Designing a minibinder against a plant TRM5/TYW2-type methyltransferase domain

The target is a SAM-dependent methyltransferase TRM5/TYW2-type domain-containing protein from flowering plants, possibly just one domain of it.

Target sequence: MNLPNDAAEFLDSFRGIFRNKHVDKQFTLPRIHVYGFSKAQDPEFDFHEKIRIALSEVAFEVQMHKVRLVAPGKWMLCASFVLPETVAFAK

The site spans a helical patch (target F10, S13, F14, I17), a strand (target R31 to F37) and a neighboring stretch of sheet (target R68, V70, K74, M76). The binder has 86 residues and meets it with two helices, a strand and their loops.

Starting binder: QSEEAKRIAIISYKILIRNLRAMIAGASSKEAYEAIFEYALNKLEEINKFYDSDVIIVIVEDIDDKTVLEIMLKDLERELEEIESQ

A model of the two together, with the target as the first chain:
Amino acid sequence: MNLPNDAAEFLDSFRGIFRNKHVDKQFTLPRIHVYGFSKAQDPEFDFHEKIRIALSEVAFEVQMHKVRLVAPGKWMLCASFVLPETVAFAK
Amino acid sequence: QSEEAKRIAIISYKILIRNLRAMIAGASSKEAYEAIFEYALNKLEEINKFYDSDVIIVIVEDIDDKTVLEIMLKDLERELEEIESQ
Repeated sequence: MNLPNDAAEFLDSFRGIFRNKHVDKQFTLPRIHVYGFSKAQDPEFDFHEKIRIALSEVAFEVQMHKVRLVAPGKWMLCASFVLPETVAFAK
Repeated sequence: QSEEAKRIAIISYKILIRNLRAMIAGASSKEAYEAIFEYALNKLEEINKFYDSDVIIVIVEDIDDKTVLEIMLKDLERELEEIESQ
């Protein structure tokens, strides 16, 4: 079983995207949609917790749903939320 | 997870990465970028039927889709390296 840290690696991928956006007068933090998989008994809770641990903070108003069953007991999920400022501008 | 499942997953990731690299390089429209996202999700779904990985796909509103797809590709390359190192 992989540890929750795997979701944190996507955050490093986005760290540099926003560094120069401070020159934009109307910059707003983007909404992101994260797709992943879970075999847990409560897959939405499991995926939500993986994201919370990866962000090291609580994203506001996370929208979560099962997209489809991909194998017996395994779901594809989608979590949607606004990227937290501390994640977007982390160095 | 069996050694055979791992071996098949490595091959599947290599094919996925090769195809994504070519598709991203050739894409120049929003429709093409959206099709590439769908292709990647479908292929990861196929792999996840027999192999457990924690790879994710991230879609970001209001950001250049090609840039997001290139980030996705790099994340997949890193996942493959991790699987190969096990």

Every structure and outcome here is computed, and none is measured. Each step alters the template, meaning the best design so far, and is compared with it. Changes are discarded unless the variant becomes the template.

Step 1. Problem: What follows from N to L at position 48, K to L at 49 and I to Y at 71? N48 hydrogen-bonds to target K74, K49 grazes target V70 and A71, and I71 rests on target S13, F14 and I17. Solution: The variant ranks lower. L49 reaches target A71, but L48 loses the K74 bonds and Y71 keeps only target I17, probably a poor trade.

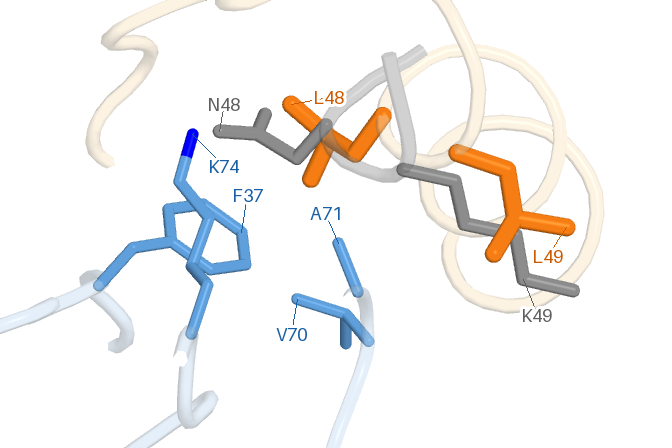
N to L at 48 and K to L at 49 beside target F37, V70, A71 and K74, with old side chains gray, new ones orange and target residues blue. These views use one predicted model apiece and draw its polar contacts as dashes; the text counts only contacts that most of the models share.

Step 2. Problem: How do D to Y at position 52 and E to R at 82 fare? D52 forms salt bridges with target K39 and K74, while E82 sits near the like-charged target D6 and E9. Solution: The pair is predicted to be tolerated, without gain. Y52 trades its bridges for packing on target F37, S38 and K39, and R82 pairs with target D6. Gains and losses may cancel.

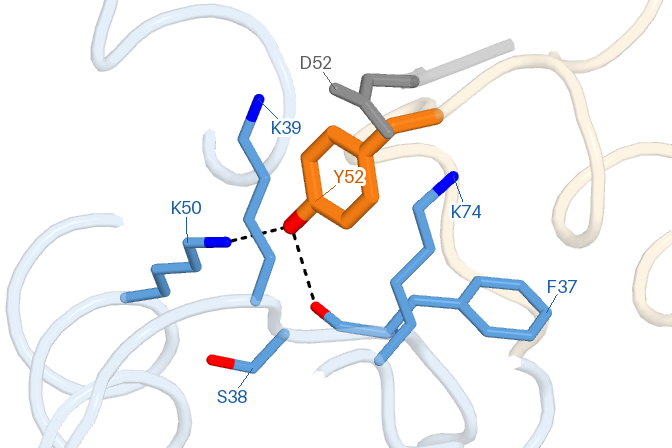
D to Y at 52 beside target F37, S38, K39 and K74.

Step 3. Problem: What about L to R at position 44, E to R at 45 and D to E at 54? L44 contacts target F37, E45 pairs with target R68, and D54 lies near target D6. Solution: This is predicted to be severely damaging. No reliable pose emerges, so one can only guess that the arginines suit neither the aromatic surface nor the positive target R68.

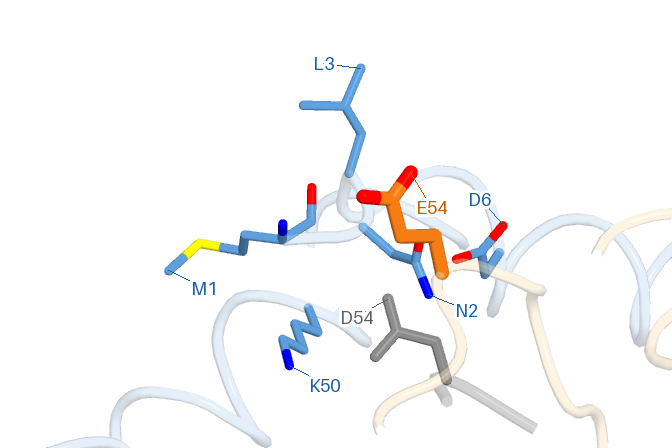
D to E at 54, overlaid on the template's pose, near target N2 and D6.

Step 4. Problem: What comes of N to D at position 48 and I to F at 59? N48 bonds to target K74, and I59 lies against target H33 and Y35. Solution: The changes are predicted to impair binding. D48 makes a salt bridge with target K74, but F59 leaves target Y35 and binder I71 leaves target F14. The shifted packing may outweigh the charge pair.

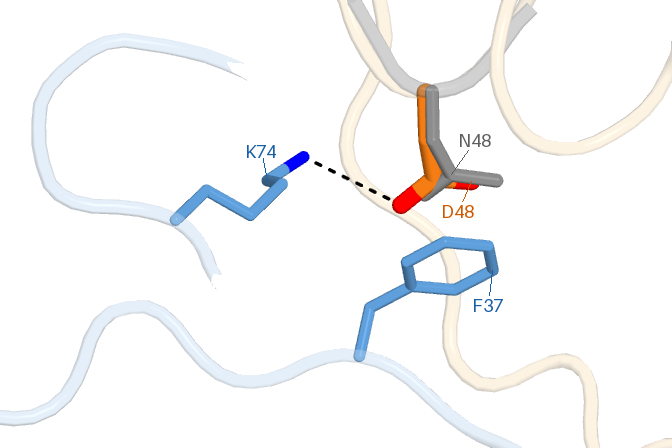
N to D at 48 beside target F37 and K74.

Step 5. Problem: How does the design take I to Y at position 57 and E to K at 82? I57 makes a backbone hydrogen bond with target Y35, and E82 faces target acids. Solution: It ranks lower. Y57 adds packing on target Y35 and K82 pairs with target D6, so the contacts do not explain the drop.

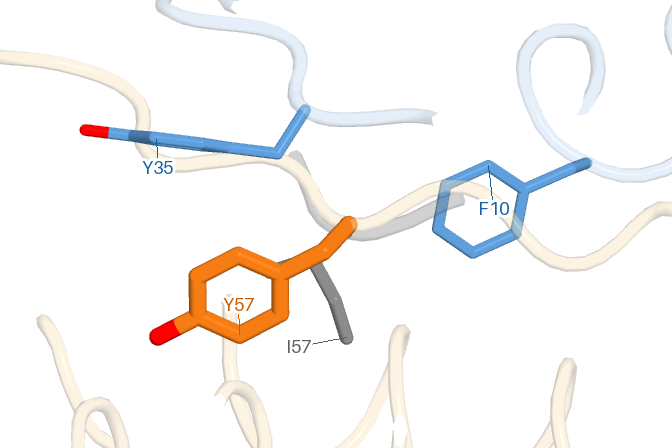
I to Y at 57 beside target F10 and Y35.

Step 6. Problem: What happens with N to S at position 48, K to E at 49 and E to M at 61? N48 bonds to target K74, K49 skims target V70 and A71, and E61 bonds to target H33 and the R31 backbone. Solution: The variant ranks far lower. S48 still bonds to target K74 and E49 stays marginal, while M61 loses the target H33 bond. Such modest differences hardly account for the fall.

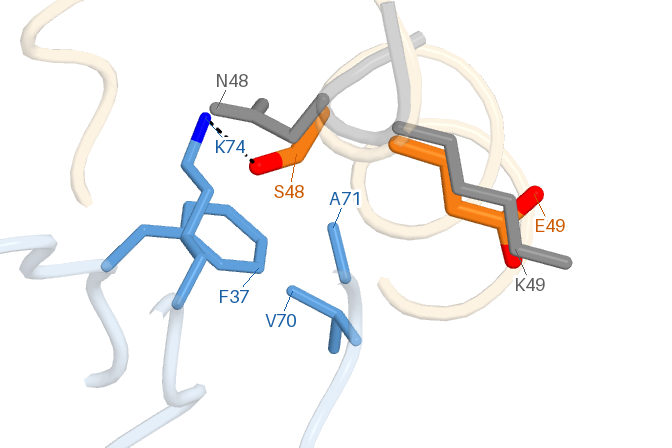
N to S at 48 and K to E at 49 beside target F37, V70, A71 and K74.

Step 7. Problem: Where do E to M at position 45 and E to S at 61 lead? E45 touches target R68, V70 and M76, and E61 bonds to target R31 and H33. Solution: The ranking is essentially unchanged. M45 swaps the salt bridge for packing on target F37, and S61 nearly lets go. Neither glutamate appears indispensable.

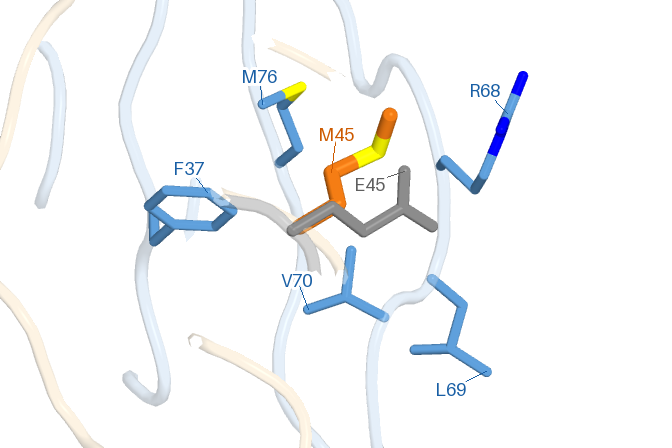
E to M at 45 among target F37, R68, V70 and M76.

Step 8. Problem: What of E to A at position 45, I to A at 59 and E to K at 82? E45 pairs with target R68, I59 covers target H33 and Y35, and E82 neighbors target D6 and E9. Solution: The variant ranks higher and becomes the template. A45 makes little contact, A59 keeps its backbone bond, and K82 has no steady partner. Binder F37 now meets target Y35, and binder E38 and N42 engage target R68. Smaller side chains may let the helix settle, though no change is tested alone.

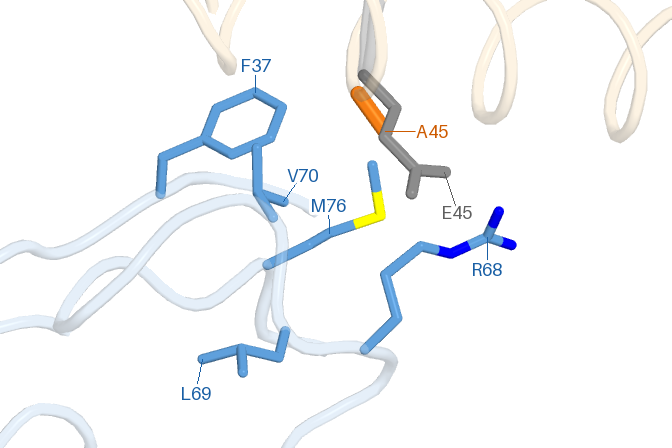
E to A at 45 among target F37, R68, V70 and M76.

Step 9. Problem: How do L to R at position 41, A to I at 59 and E to I at 61 compare? L41 touches target Y35 and M76, A59 bonds to the target H33 backbone, and E61 holds target R31 and H33. Solution: The set is predicted to be damaging. R41 loses target M76, and I59 regains target Y35 as binder F37 loses it. The two may compete for that ring.

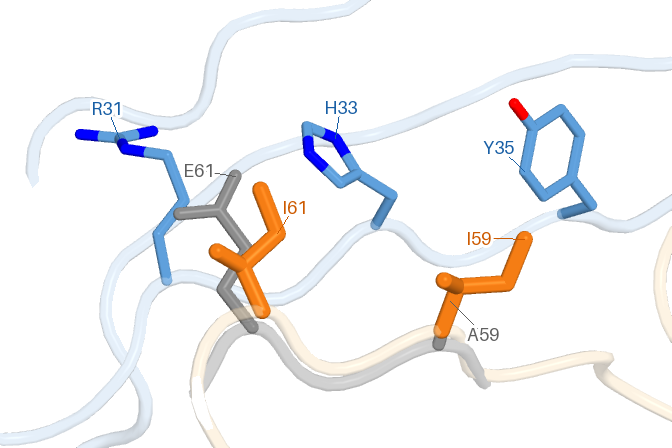
A to I at 59 and E to I at 61 along target R31, H33 and Y35.

Step 10. Problem: What results from A to V at position 45, I to W at 57 and I to G at 71? A45 grazes the patch around target V70, I57 bonds to the target Y35 backbone, and I71 contacts target I17. Solution: The ranking falls. V45 packs more closely, but W57 adds no contact and G71 loses target I17. Glycine may also loosen the helix.

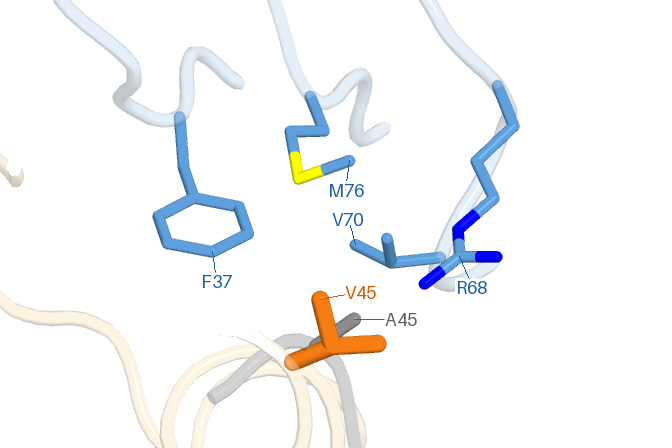
A to V at 45 among target F37, R68, V70 and M76.

Step 11. Problem: What do L to S at position 41, N to Q at 42 and I to Y at 57 bring? L41 rests on target Y35 and M76, N42 bonds to target R68, and I57 pairs with target Y35. Solution: They are predicted to impair binding greatly. Y57 packs on target Y35, but S41 and Q42 scarcely reach their partners, which likely unseats the helix.

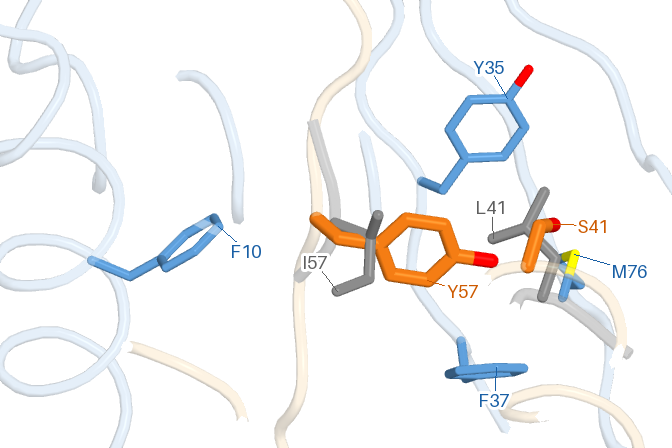
L to S at 41 and I to Y at 57 near target F10, Y35, F37 and M76.

Step 12. Problem: How about L to M at position 44 and E to Y at 61? L44 brushes target F37, and E61 bonds to target R31 and H33. Solution: This variant ranks lower. M44 packs on target F37, while Y61 leans on target H33 without either bond. S61 also lacked those bonds and was tolerated, so the ring's bulk is a likelier cause.

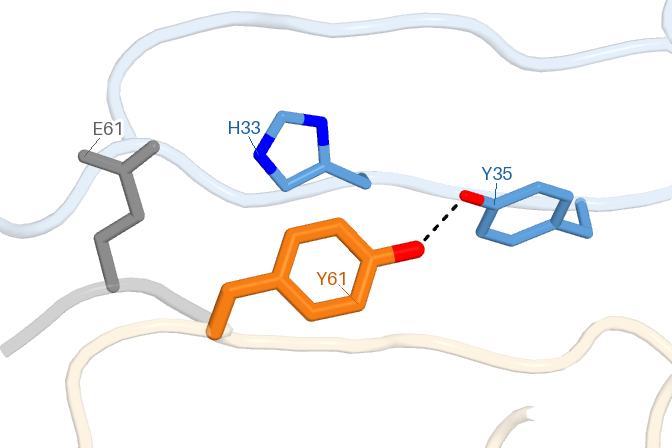
E to Y at 61 beside target H33 and Y35, with the old binder overlaid on the new pose.

Step 13. Problem: What is the effect of L to F at position 41 and N to F at 48? L41 contacts target Y35 and M76, and N48 contacts target F37 and K74. Solution: The pair is predicted to be damaging. F48 spreads onto target S38 and V70 but lacks the side-chain bond to target K74, and F41 loses target M76. Broader contact may not mean better fit.

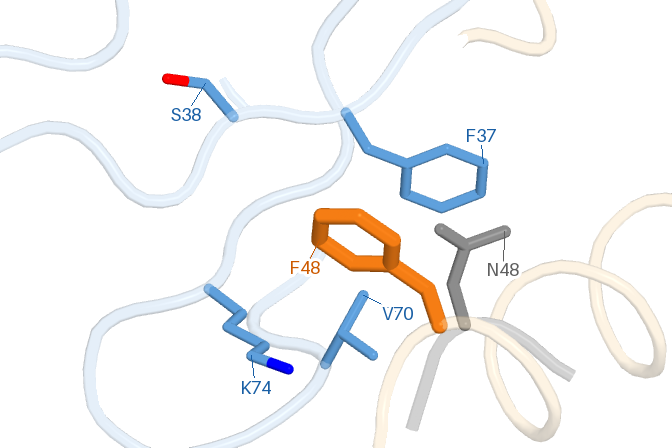
N to F at 48 among target F37, S38, V70 and K74.

Step 14. Problem: What becomes of A to L at position 45, D to I at 52 and E to M at 61? A45 skims target V70 and its neighbors, D52 bridges target K39 and K74, and E61 bonds to target R31 and H33. Solution: The design ranks far lower and has no dependable pose. Replacing two exposed acids with hydrophobic groups may contribute, but the cause is unresolved.

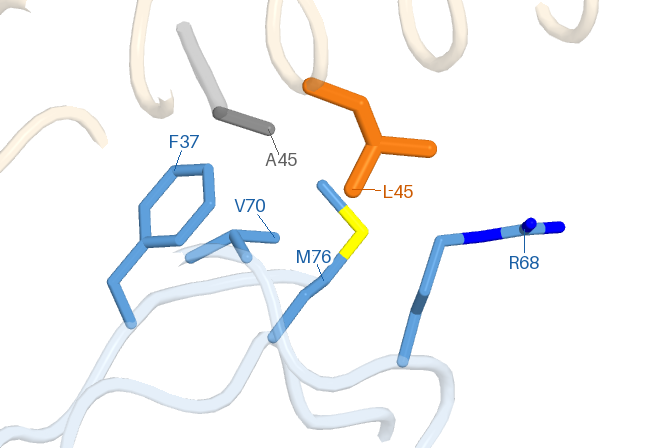
A to L at 45 near target F37, R68, V70 and M76.

Step 15. Problem: How do L to I at position 44 and V to Y at 60 perform? L44 grazes target F37, and V60 nestles against target F14, P30 and I32. Solution: They are predicted to impair binding. I44 packs on target F37, and Y60 reaches target S13 and I17 but leaves P30. Binder V58 loses target F10, suggesting that the ring displaces the strand.

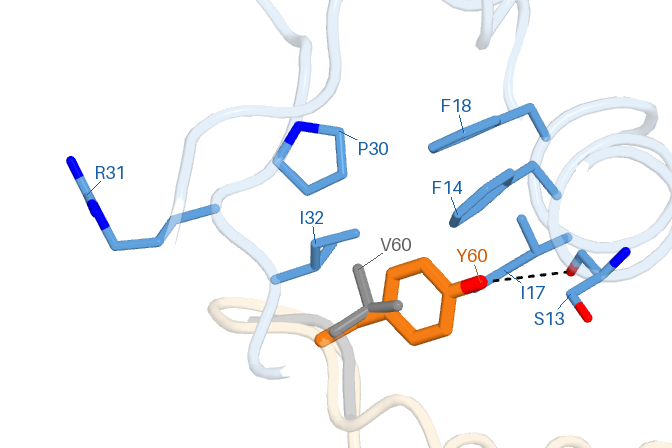
V to Y at 60 among target S13, F14, I17, P30 and I32.

Step 16. Problem: What follows from S to R at position 12 and T to R at 67? Neither old residue has steady contact with the target. Solution: The pair is predicted to be advantageous, giving a new template. R12 stays unengaged, while R67 packs on target I17 and bonds to its backbone. Binder V68 and I71 gain target F14. R67 plausibly anchors this helix, although R12 could help indirectly.

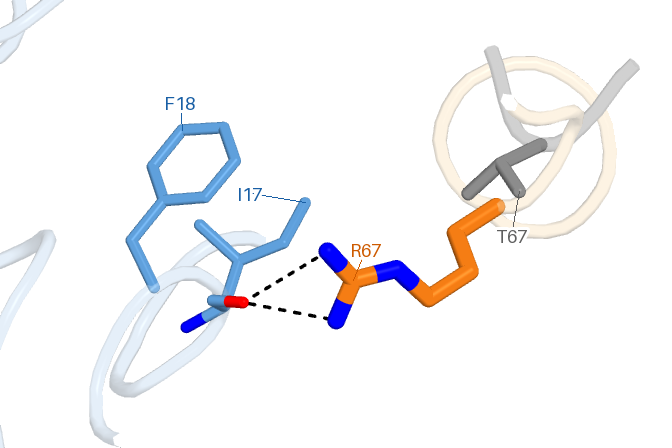
T to R at 67 beside target I17 and F18.

Step 17. Problem: What about A to V at position 45, Y to F at 51 and V to F at 68? A45 lightly meets the target V70 patch, Y51 has a backbone hydrogen bond with target K74, and V68 touches target F14. Solution: The variant ranks lower. V45 and F68 both add packing, but F51 loses its bond, which may matter more.

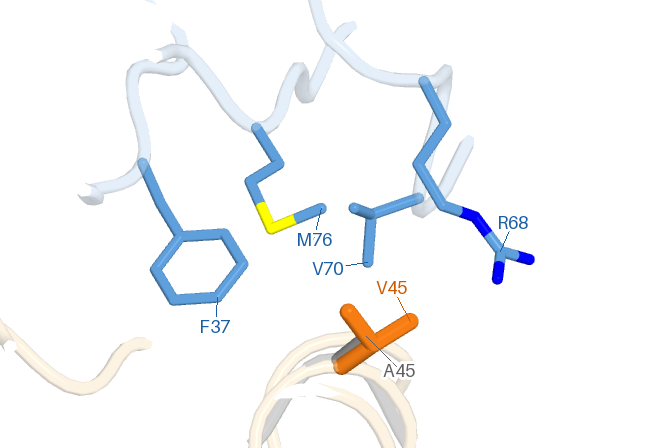
A to V at 45 against target F37, R68, V70 and M76.

Step 18. Problem: How do D to S at position 54, V to S at 58 and E to V at 61 turn out? D54 sits near target D6, V58 contacts target F10, F14, I32 and V34, and E61 pairs with target R31. Solution: They are predicted to be highly damaging. S54 removes a repulsion and V61 keeps its backbone bond, but S58 retains only target F14. A small polar group in this hydrophobic pocket is the likeliest cause.

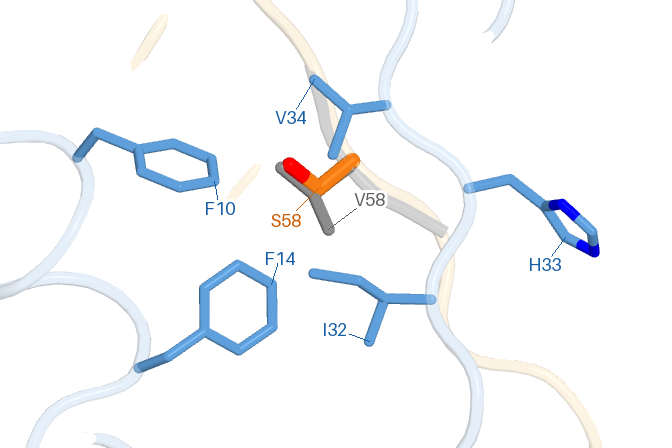
V to S at 58 among target F10, F14, I32 and V34.

The best design comes from step 16 and also carries the step 8 changes. It ranks far higher than the start and has a confidently predicted interface.

Final binder: QSEEAKRIAIIRYKILIRNLRAMIAGASSKEAYEAIFEYALNKLAEINKFYDSDVIIVAVEDIDDKRVLEIMLKDLERELEKIESQ

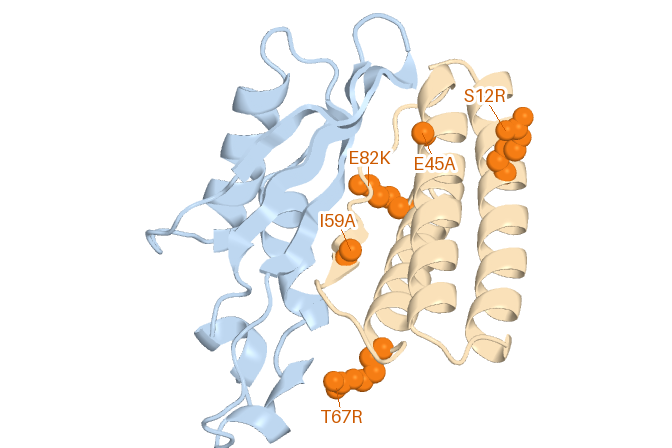
The final complex, with the target pale blue, the binder pale orange and side chains that differ from the start as orange spheres.

So what does this target want? Changes came in groups, so single-position advice is inference. The predictions favor a binder strand whose backbone, at 57, 59 and 61, pairs with target Y35, H33 and R31. Compact valines at 58 and 60 fill the hydrophobic surface around target I32, and alanines at 45 and 59 appear to leave room for binder F37 and L41 on target Y35. Polar partners suit the basic rim: binder N42 for target R68, and binder N48, Y51 and D52 for target K74. On the helical patch, the models favor binder R67 at target I17 and binder V68 and I71 on target F14, with binder K82 opposite target D6.

They disfavor variants with serine at 41 or 58, large rings at 57 or 60, hydrophobic residues at 61, or replacements for N48. Added bulk repeatedly makes new contacts without improving predicted binding.